A glutamate projecting from a helix, with an isoleucine about one turn away, marked the site on this target, a putative pyridoxamine 5'-phosphate oxidase domain-containing protein from Enterococcus. The binder was an antibody Fv. Nothing here was made or assayed, and all structures and binding effects are predictions.

Target sequence: MNTYETMHKLIQISQTFLISTIDVRGFPTTIVVSPPLQRDGIQMMTFYLNGNGESVENIIRDGKGSVCCYREKSYQSLSLKGKFSIRPFSEEDRALLNQYQLKLDHEEPVTVVFETMIAKVHAEGRTVNLVL

Starting Fv: VH: DVQLQESGPSLVKPSQTLSLTCSVTGDSITKNYWSWIRKFPGNRLEYMGYVSKTGDTLYNPSLKSRISITRDTSKNQYYLDLNSVTTEDTATYYCANRSMKYWGQGTLVTVSA VL: DIVLTQSPATLSVTPGNSVSLSCRASQSVEYNLHWYQQKSHESPRLLIKFAATRLSGIPSRFSGSGSGTDFTLSINSVETEDFGMYFCQQYYGGQLTFGGGTKLEIK

Computed backbone of the complex, before any changes:
Amino acid sequence: MNTYETMHKLIQISQTFLISTIDVRGFPTTIVVSPPLQRDGIQMMTFYLNGNGESVENIIRDGKGSVCCYREKSYQSLSLKGKFSIRPFSEEDRALLNQYQLKLDHEEPVTVVFETMIAKVHAEGRTVNLVL
Amino acid sequence: DVQLQESGPSLVKPSQTLSLTCSVTGDSITKNYWSWIRKFPGNRLEYMGYVSKTGDTLYNPSLKSRISITRDTSKNQYYLDLNSVTTEDTATYYCANRSMKYWGQGTLVTVSA
Amino acid sequence: DIVLTQSPATLSVTPGNSVSLSCRASQSVEYNLHWYQQKSHESPRLLIKFAATRLSGIPSRFSGSGSGTDFTLSINSVETEDFGMYFCQQYYGGQLTFGGGTKLEIK
């Protein structure tokens, strides 16, 4: 099985993602978010977040973090370690929002960019680590 | 909606502690990060630090040994204490939220014998 | 520390003309660069955050651009109410610093 194909498929079918950032004390802050707005394979993906939220404050202070998704039925999971950064929320980003995200209507929206450094995939009872 | 107001002395003697209060209305102090900023004569701005939603603080390293930012959630106020002041601490002091969208009016504090 | 250098220090302009204010960071701050206006005897007013996002209520004649180390605030067709000080401010990696300011004055 092609490891990249497995990771791509898992991201494609996932309805929820977990992102983790580092708080001021150095502990992880994990939140549940909608699927990425855009992505380039597993190397880069973007998320719609509230600019006034704790996760954004954490990212500004220290961009290290992780993105996770999983499929319970097939016992598959993907854990990405990498770097978050903030960029302006654009009209191009707004055009990509689904109906649920439009209802969130964040007062100060931002686009959060994640760049993957290490990927860990668990599938078929095995775990594979990739450095990007 | 959100309003901030600084209060405290306008004159402080060298070596004393400068103590200021920021009163916040229109938002709970526990739902945001709250900052102190000062403006020196000559228009130079300096960020002093913040207190987080959970009460944790982050201070400008240049002030770290002298500064304390605290809060009282029951009064919806947060405070600046700056120890061992000198004439170089003469400035207009502002409170603001961390994103600095909302600012107080500023209060001039003169440090003079 | 990340140093922000604003240029020019003073910019004289006739109302109706357009201007660009420069802010240069000593190292990359990505998009974590924000612009403020401060008029005489007033508190600073946030205009632009994250390099290019104009806040609600800020006139469309204000726009920001740039990333990394070089940033620009543009004011298209300056109005008399726009005169005052302009500051850039960065917040990256837990450090928060201001530039020295550009004074925008009537020519």
């Amino acid at each position: 099985m092609n490891t990249y194909e497995t990771m791509h498929k898992l991201i494609q079918i996932s309805q929820t993602f977990l992102i983790s950032t580092i708080d001021v004390r150095g502990f992880p802050t994990t939140i549940v978010v909608s699927p990425p707005l855009q992505r380039d394979g597993i190397q880069m993906m973007t998320f719609y977040l509230n600019g006034n939220g704790e996760s954004v404050e954490n990212i500004i202070r220290d961009g290290k973090g992780s993105v996770c998704c999983y499929r319970e039925k097939s016992y598959q999971s993907l854990s990405l370690k990498g770097k978050f950064s903030i960029r302006p929320f654009s009209e191009e980003d707004r055009a990509l929002l689904n109906q649920y995200q439009l209802k969130l209507d964040h007062e100060e929206p931002v686009t959060v960019v994640f760049e993957t450094m290490i990927a860990k995939v668990h599938a078929e009872g095995r775990t594979v680590n990739l450095v990007l | 909606d959100v309003q901030l107001q600084e209060s405290g002395p306008s004159l402080v003697k060298p070596s004393q502690t400068l103590s200021l209060t920021c009163s916040v209305t229109g938002d709970s102090i526990t739902k945001n990060y709250w900052s102190w900023i000062r403006k020196f004569p000559g228009n130079r701005l300096e960020y002093m630090g913040y207190v987080s939603k959970t009460g944790d603080t982050l201070y400008n390293p240049s002030l770290k040994s002298r500064i304390s930012i605290t809060r009282d959630t029951s009064k919806n106020q947060y405070y600046l204490d700056l120890n061992s002041v000198t004439t170089e601490d003469t400035a207009t002091y502002y409170c603001a939220n961390r994103s600095m969208k909302y600012w107080g009016q500023g209060t001039l504090v003169t440090v003079s014998a | 520390d990340i140093v922000l250098t604003q240029s020019p220090a003073t910019l004289s302009v006739t109302p109706g003309n357009s201007v660009s204010l420069s802010c240069r960071a000593s190292q990359s701050v990505e998009y974590n660069l924000h612009w403020y206006q401060q008029k005489s005897h007033e508190s600073p007013r946030l205009l632009i955050k994250f390099a290019a996002t104009r806040l609600s209520g800020i006139p469309s004649r204000f726009s920001g651009s740039g990333s990394g180390t070089d940033f620009t605030l543009s004011i298209n067709s300056v109005e008399t109410e726009d005169f005052g000080m302009y500051f850039c401010q960065q917040y990256y990696g837990g450090q928060l610093t201001f530039g020295g300011g550009t004074k925008l004055e009537i020519k």

Numbering is sequential along each chain rather than by an antibody scheme. Binder residues are labelled heavy-chain or light-chain, and their contact partners all belong to the target. Each round was compared with the baseline, the best design so far.

## Round 1: Two phenylalanines

Engineered into the starting baseline, heavy-chain Leu58Phe and light-chain Tyr91Phe greatly loosened predicted binding. Heavy-chain Leu58 had only grazed Arg61, but light-chain Tyr91 had hydrogen-bonded to Glu57 and packed against Ile60. Phenylalanine lacks the hydroxyl for that bond, a plausible cause, although no reliable complex emerged to confirm it.

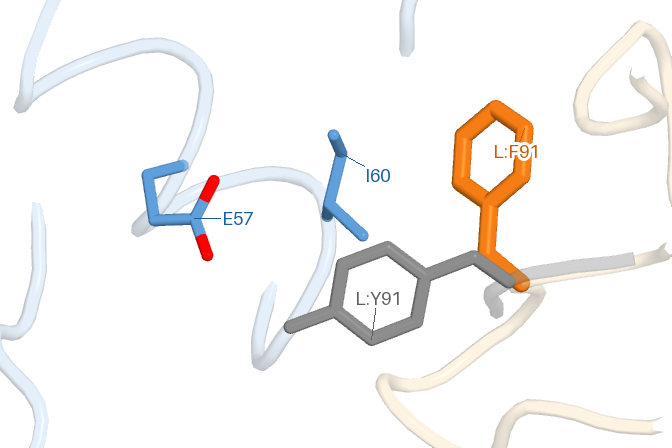
Light-chain Tyr91Phe, with the old side chain gray, the new one orange and target Glu57 and Ile60 blue. Only one of the repeated predictions is pictured each time, with dashes for its possible hydrogen bonds; the discussion ignores those that don't recur across predictions.

## Round 2: Bulk in CDR-L3

Under light-chain Tyr91Trp and Gly93Leu, predicted affinity fell steeply. Light-chain Gly93 had formed a backbone-to-backbone hydrogen bond with Ile60, close to the tyrosine's contacts. The larger residues may have crowded this patch, but the variant could not be placed with confidence.

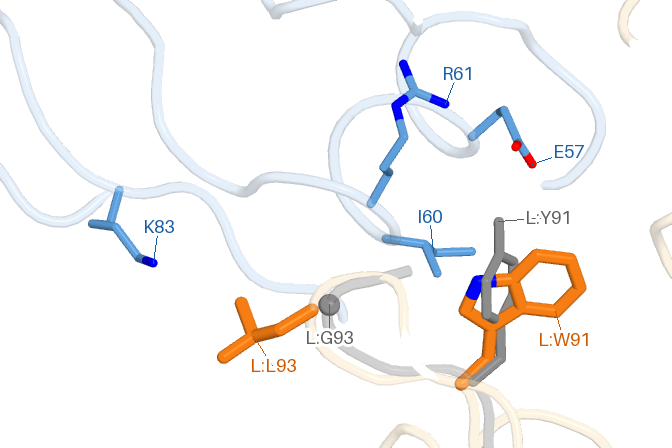
Light-chain Tyr91Trp and Gly93Leu beside target Glu57, Ile60, Arg61 and Lys83.

## Round 3: Two charged positions

Next came heavy-chain Arg98Ser with light-chain Glu30Asp, and predicted affinity was sharply lowered, with no dependable pose. Heavy-chain Arg98 had packed against Glu57 and formed a salt bridge with it, while light-chain Glu30 had paired with Lys83. Serine removes one charge and aspartate shortens the other's reach, so either pairing could have suffered.

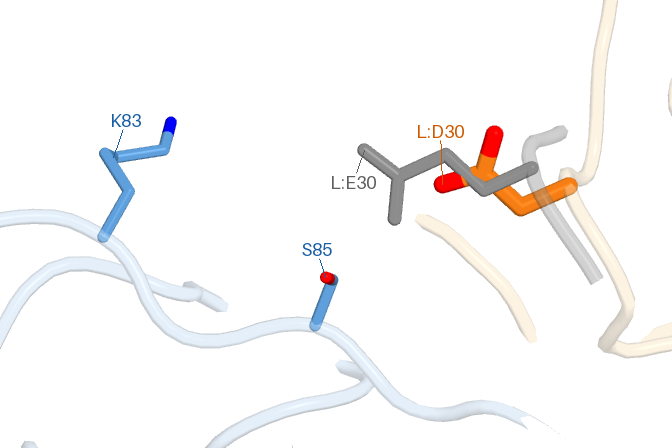
Light-chain Glu30Asp near target Lys83 and Ser85.

## Round 4: Proline and phenylalanine

The heavy-chain Lys101Pro, light-chain Tyr91Phe variant looked like a far worse binder in the prediction, which left its placement uncertain. Heavy-chain Lys101 had formed salt bridges with Glu107 and Glu108. Proline cannot do so and also constrains the backbone, but its effect was inseparable from the loss of the tyrosine hydroxyl.

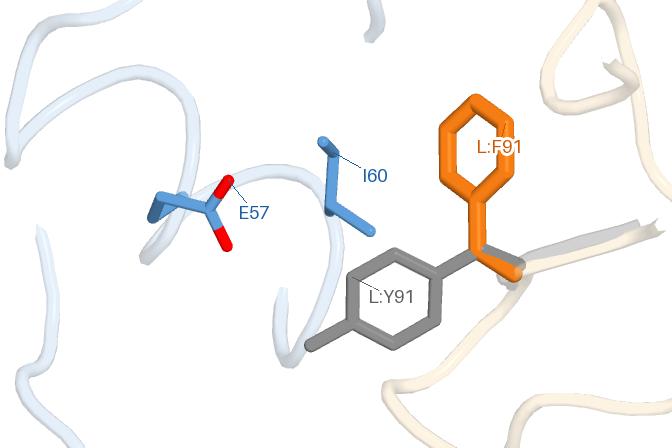
Light-chain Tyr91Phe beside target Glu57 and Ile60.

## Round 5: CDR-H3 and CDR-L1

All told, the variant with heavy-chain Arg98Tyr and light-chain Tyr31Gly was predicted to bind much more weakly. Tyrosine could not replace the arginine's charge opposite Glu57, and glycine removed a ring that had rested on Arg87 and Pro88. Without a trustworthy complex, both losses remained suspects.

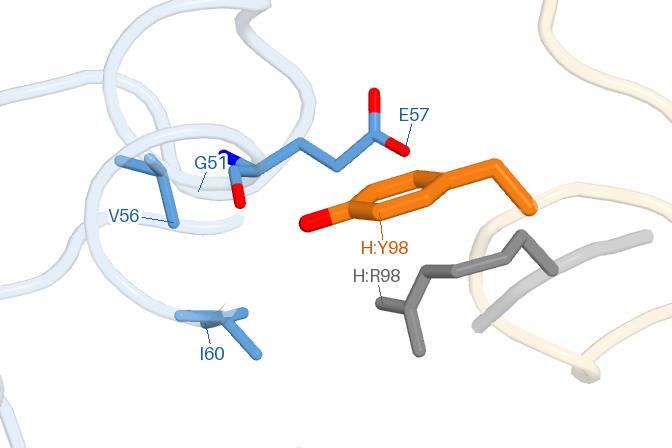
Heavy-chain Arg98Tyr among target Gly51, Val56, Glu57 and Ile60.

## Round 6: CDR-H1 and CDR-H2

Relative to the baseline, heavy-chain Tyr33His and Thr54Gln made the Fv a poorer predicted binder. Heavy-chain Tyr33 had packed against Glu57, whereas the smaller histidine kept no consistent contact. Glutamine merely brushed Arg25, which the threonine had not, apparently too little to compensate. The starting design remained the baseline.

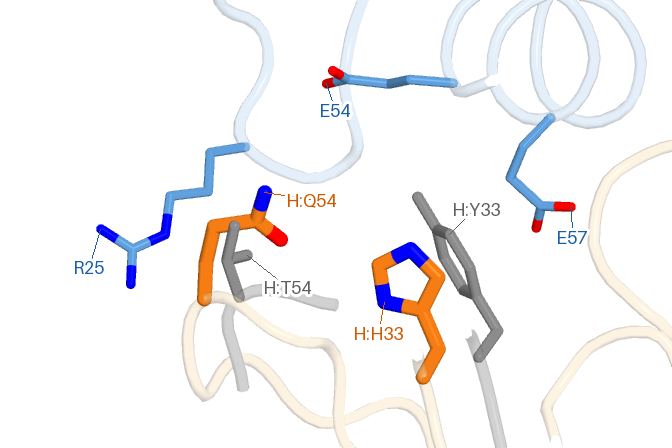
Heavy-chain Tyr33His and Thr54Gln near target Arg25, Glu54 and Glu57.

## Round 7: Conservative exchanges

Introduced together, heavy-chain Ser52Thr and light-chain Lys49Arg tightened predicted binding. The threonine lightly touched Val24, where serine had made no lasting contact. The arginine, a framework residue, kept the lysine's salt bridge with Glu108 and added hydrogen bonds to Asn52 and the Gly51 backbone. Its guanidinium group offers several donors, which may explain the gain. Both mutations entered the baseline.

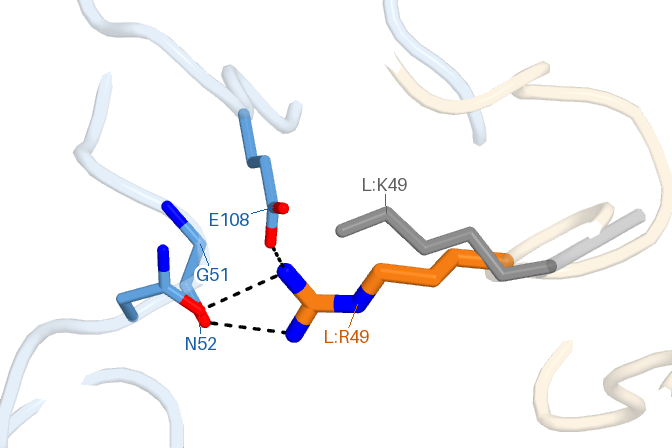
Light-chain Lys49Arg with target Gly51, Asn52 and Glu108.

## Round 8: Neighbors in CDR-L3

With light-chain Tyr92Phe and Gly93Leu, predicted affinity moved upward, and both were carried forward. Phenylalanine retained the tyrosine's faint contact with Ile60 but not with Lys83. In the round 7 model, light-chain Gly93 had only skimmed Ile60 and Arg61. With leucine, the backbone hydrogen bond to Ile60 returned, perhaps because the loop was less flexible. In hindsight, tryptophan was the likelier problem in round 2.

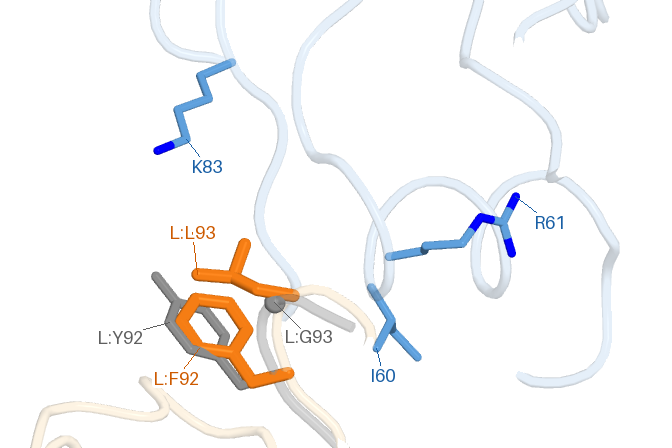
Light-chain Tyr92Phe and Gly93Leu near target Ile60, Arg61 and Lys83.

## Round 9: Aspartate and histidine

When light-chain Glu30Asp was paired with Phe92His, predicted affinity was lowered. In this baseline light-chain Glu30 only grazed Ser85, and aspartate lost even that. Histidine touched Ile60 as lightly as phenylalanine had. Such small contact changes did not explain the decline.

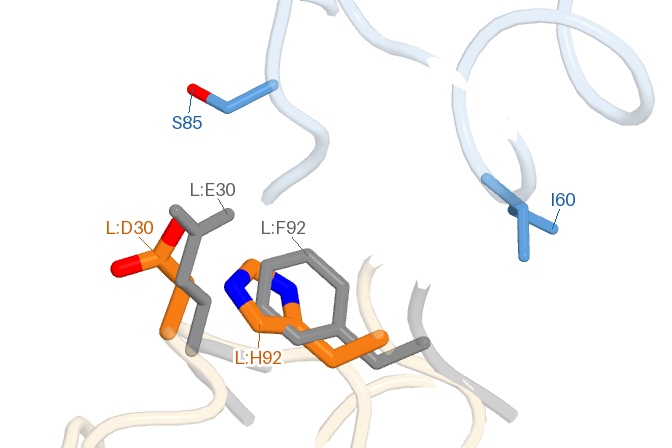
Light-chain Glu30Asp and Phe92His near target Ile60 and Ser85.

## Round 10: Larger rings

The light-chain Asn32Phe, Phe50Trp variant looked far weaker than the baseline when modelled, and had no convincing pose. Light-chain Phe50 had fitted against a hydrophobic cluster of Ile60, Ile86 and Val110, with light-chain Asn32 at the edge of both isoleucines. Enlarging both residues probably overfilled the space.

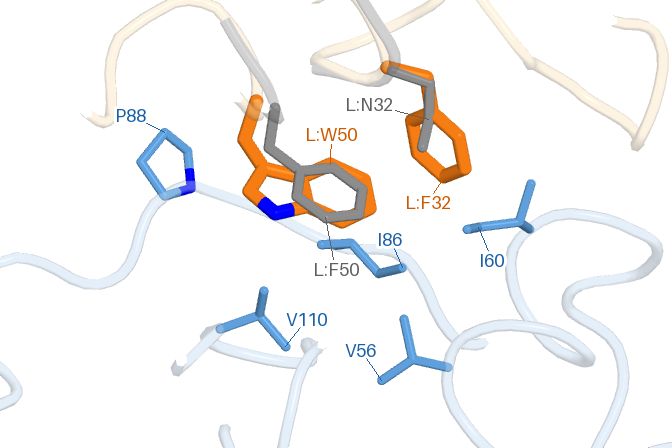
Light-chain Asn32Phe and Phe50Trp among target Val56, Ile60, Ile86, Pro88 and Val110.

## Round 11: Tryptophan and isoleucine

Overall, the light-chain Tyr31Trp, Gly94Ile variant was expected to bind far more weakly, and its position was unresolved. Tryptophan may have fitted Arg87 and Pro88 less well than tyrosine. Alternatively, branched isoleucine may have strained the loop where glycine had just reached Ile60 and Arg61.

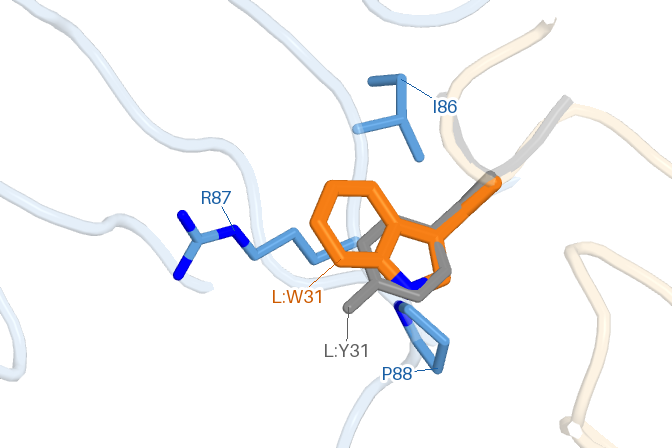
Light-chain Tyr31Trp beside target Ile86, Arg87 and Pro88.

## Round 12: The second CDRs

Compared with the baseline, heavy-chain Asp56Ile and light-chain Leu55Asn gave a roughly equivalent predicted binder. Isoleucine kept the aspartate's packing against Val24 and Arg25 but gave up its salt bridge to Arg25. Asparagine lost the leucine's marginal contact with Glu108. Meanwhile, light-chain Arg49 traded its hydrogen bonds to Gly51 and Asn52 for packing against Glu108. The lost polar contacts thus seemed dispensable, but neither mutation was kept.

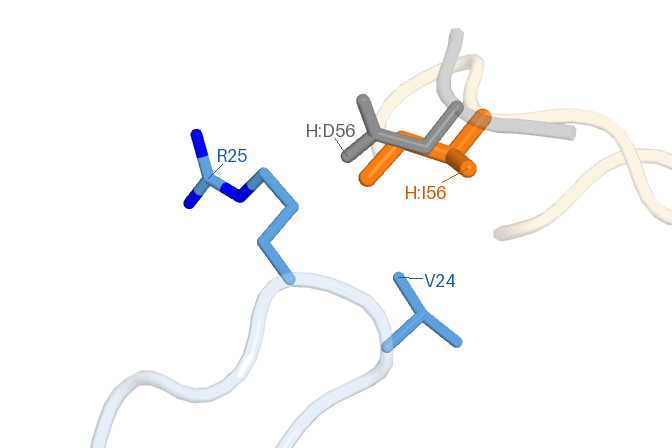
Heavy-chain Asp56Ile against target Val24 and Arg25.

## Round 13: Glutamine and valine

Built into the baseline, light-chain Tyr31Gln and Thr53Val severely weakened predicted binding, leaving no credible pose. Light-chain Thr53 had scarcely met Pro88, whereas light-chain Tyr31 had lain against both Arg87 and Pro88. Glycine, tryptophan and glutamine had now each replaced this tyrosine in much weaker variants, suggesting that its particular shape mattered, though none was tried alone.

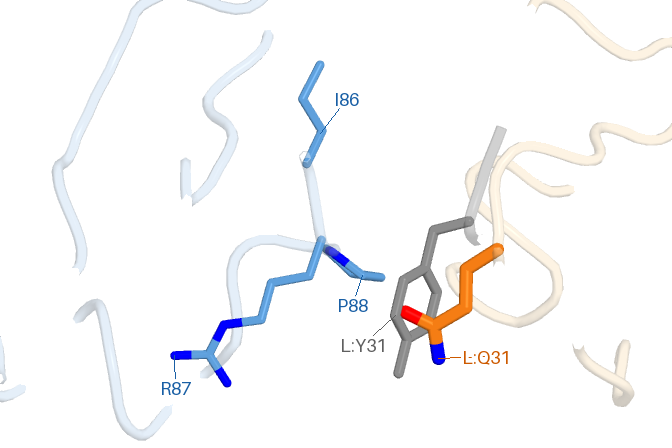
Light-chain Tyr31Gln beside target Ile86, Arg87 and Pro88.

## Round 14: Valine and arginine

Under light-chain Ala52Val and Tyr91Arg, predicted affinity rose greatly, and both were retained. Valine packed against Pro88, as alanine had. Arginine preserved the tyrosine's packing against Ile60 and replaced its hydrogen bond to Glu57 with a salt bridge. A long, flexible cation plausibly served both partners in a way phenylalanine and tryptophan could not, although valine may share the credit. Elsewhere, heavy-chain Leu58 settled against Val24, and light-chain Arg49 gained packing against Glu108 while losing its hydrogen bond to Asn52.

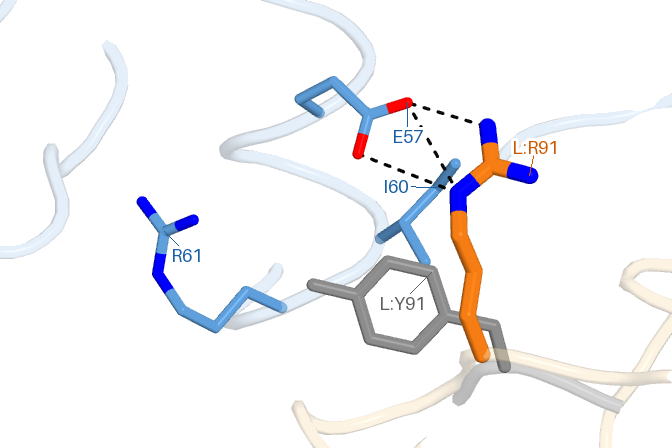
Light-chain Tyr91Arg with target Glu57, Ile60 and Arg61.

## What the predictions favored

The round 14 design was the best overall, with a confidently modelled interface and far stronger predicted binding than the start. It carried heavy-chain Ser52Thr and light-chain Lys49Arg, Ala52Val, Tyr91Arg, Tyr92Phe and Gly93Leu.

Final Fv: VH: DVQLQESGPSLVKPSQTLSLTCSVTGDSITKNYWSWIRKFPGNRLEYMGYVTKTGDTLYNPSLKSRISITRDTSKNQYYLDLNSVTTEDTATYYCANRSMKYWGQGTLVTVSA VL: DIVLTQSPATLSVTPGNSVSLSCRASQSVEYNLHWYQQKSHESPRLLIRFAVTRLSGIPSRFSGSGSGTDFTLSINSVETEDFGMYFCQQRFLGQLTFGGGTKLEIK

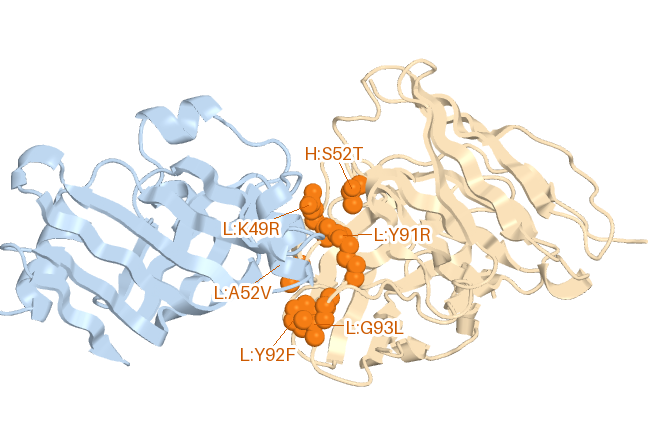
The final complex, with the target pale blue, the binder pale orange and side chains that differ from the start as orange spheres.

The predictions favored positive charge opposite the target's glutamates: heavy-chain Arg98 and light-chain Arg91 at Glu57, heavy-chain Lys101 at Glu107 and Glu108, and light-chain Arg49 at Glu108. They also favored closely fitted rings, with light-chain Phe50 on Ile60, Ile86 and Val110, and light-chain Tyr31 on Arg87 and Pro88. Light-chain Leu93 supplied a backbone hydrogen bond to Ile60, and light-chain Val52 a small nonpolar contact with Pro88. At the edges, light-chain Glu30 paired with Lys83, while heavy-chain Thr52, Asp56 and Leu58 packed against Val24, with the aspartate's charge apparently optional.

Because mutations came in pairs, individual preferences remained inferences. The changes to avoid appeared to be removing charge or polar contact at Glu57, uncharging heavy-chain Lys101, shrinking heavy-chain Tyr33, shortening light-chain Glu30, replacing light-chain Tyr31, and forcing larger rings against the hydrophobic cluster.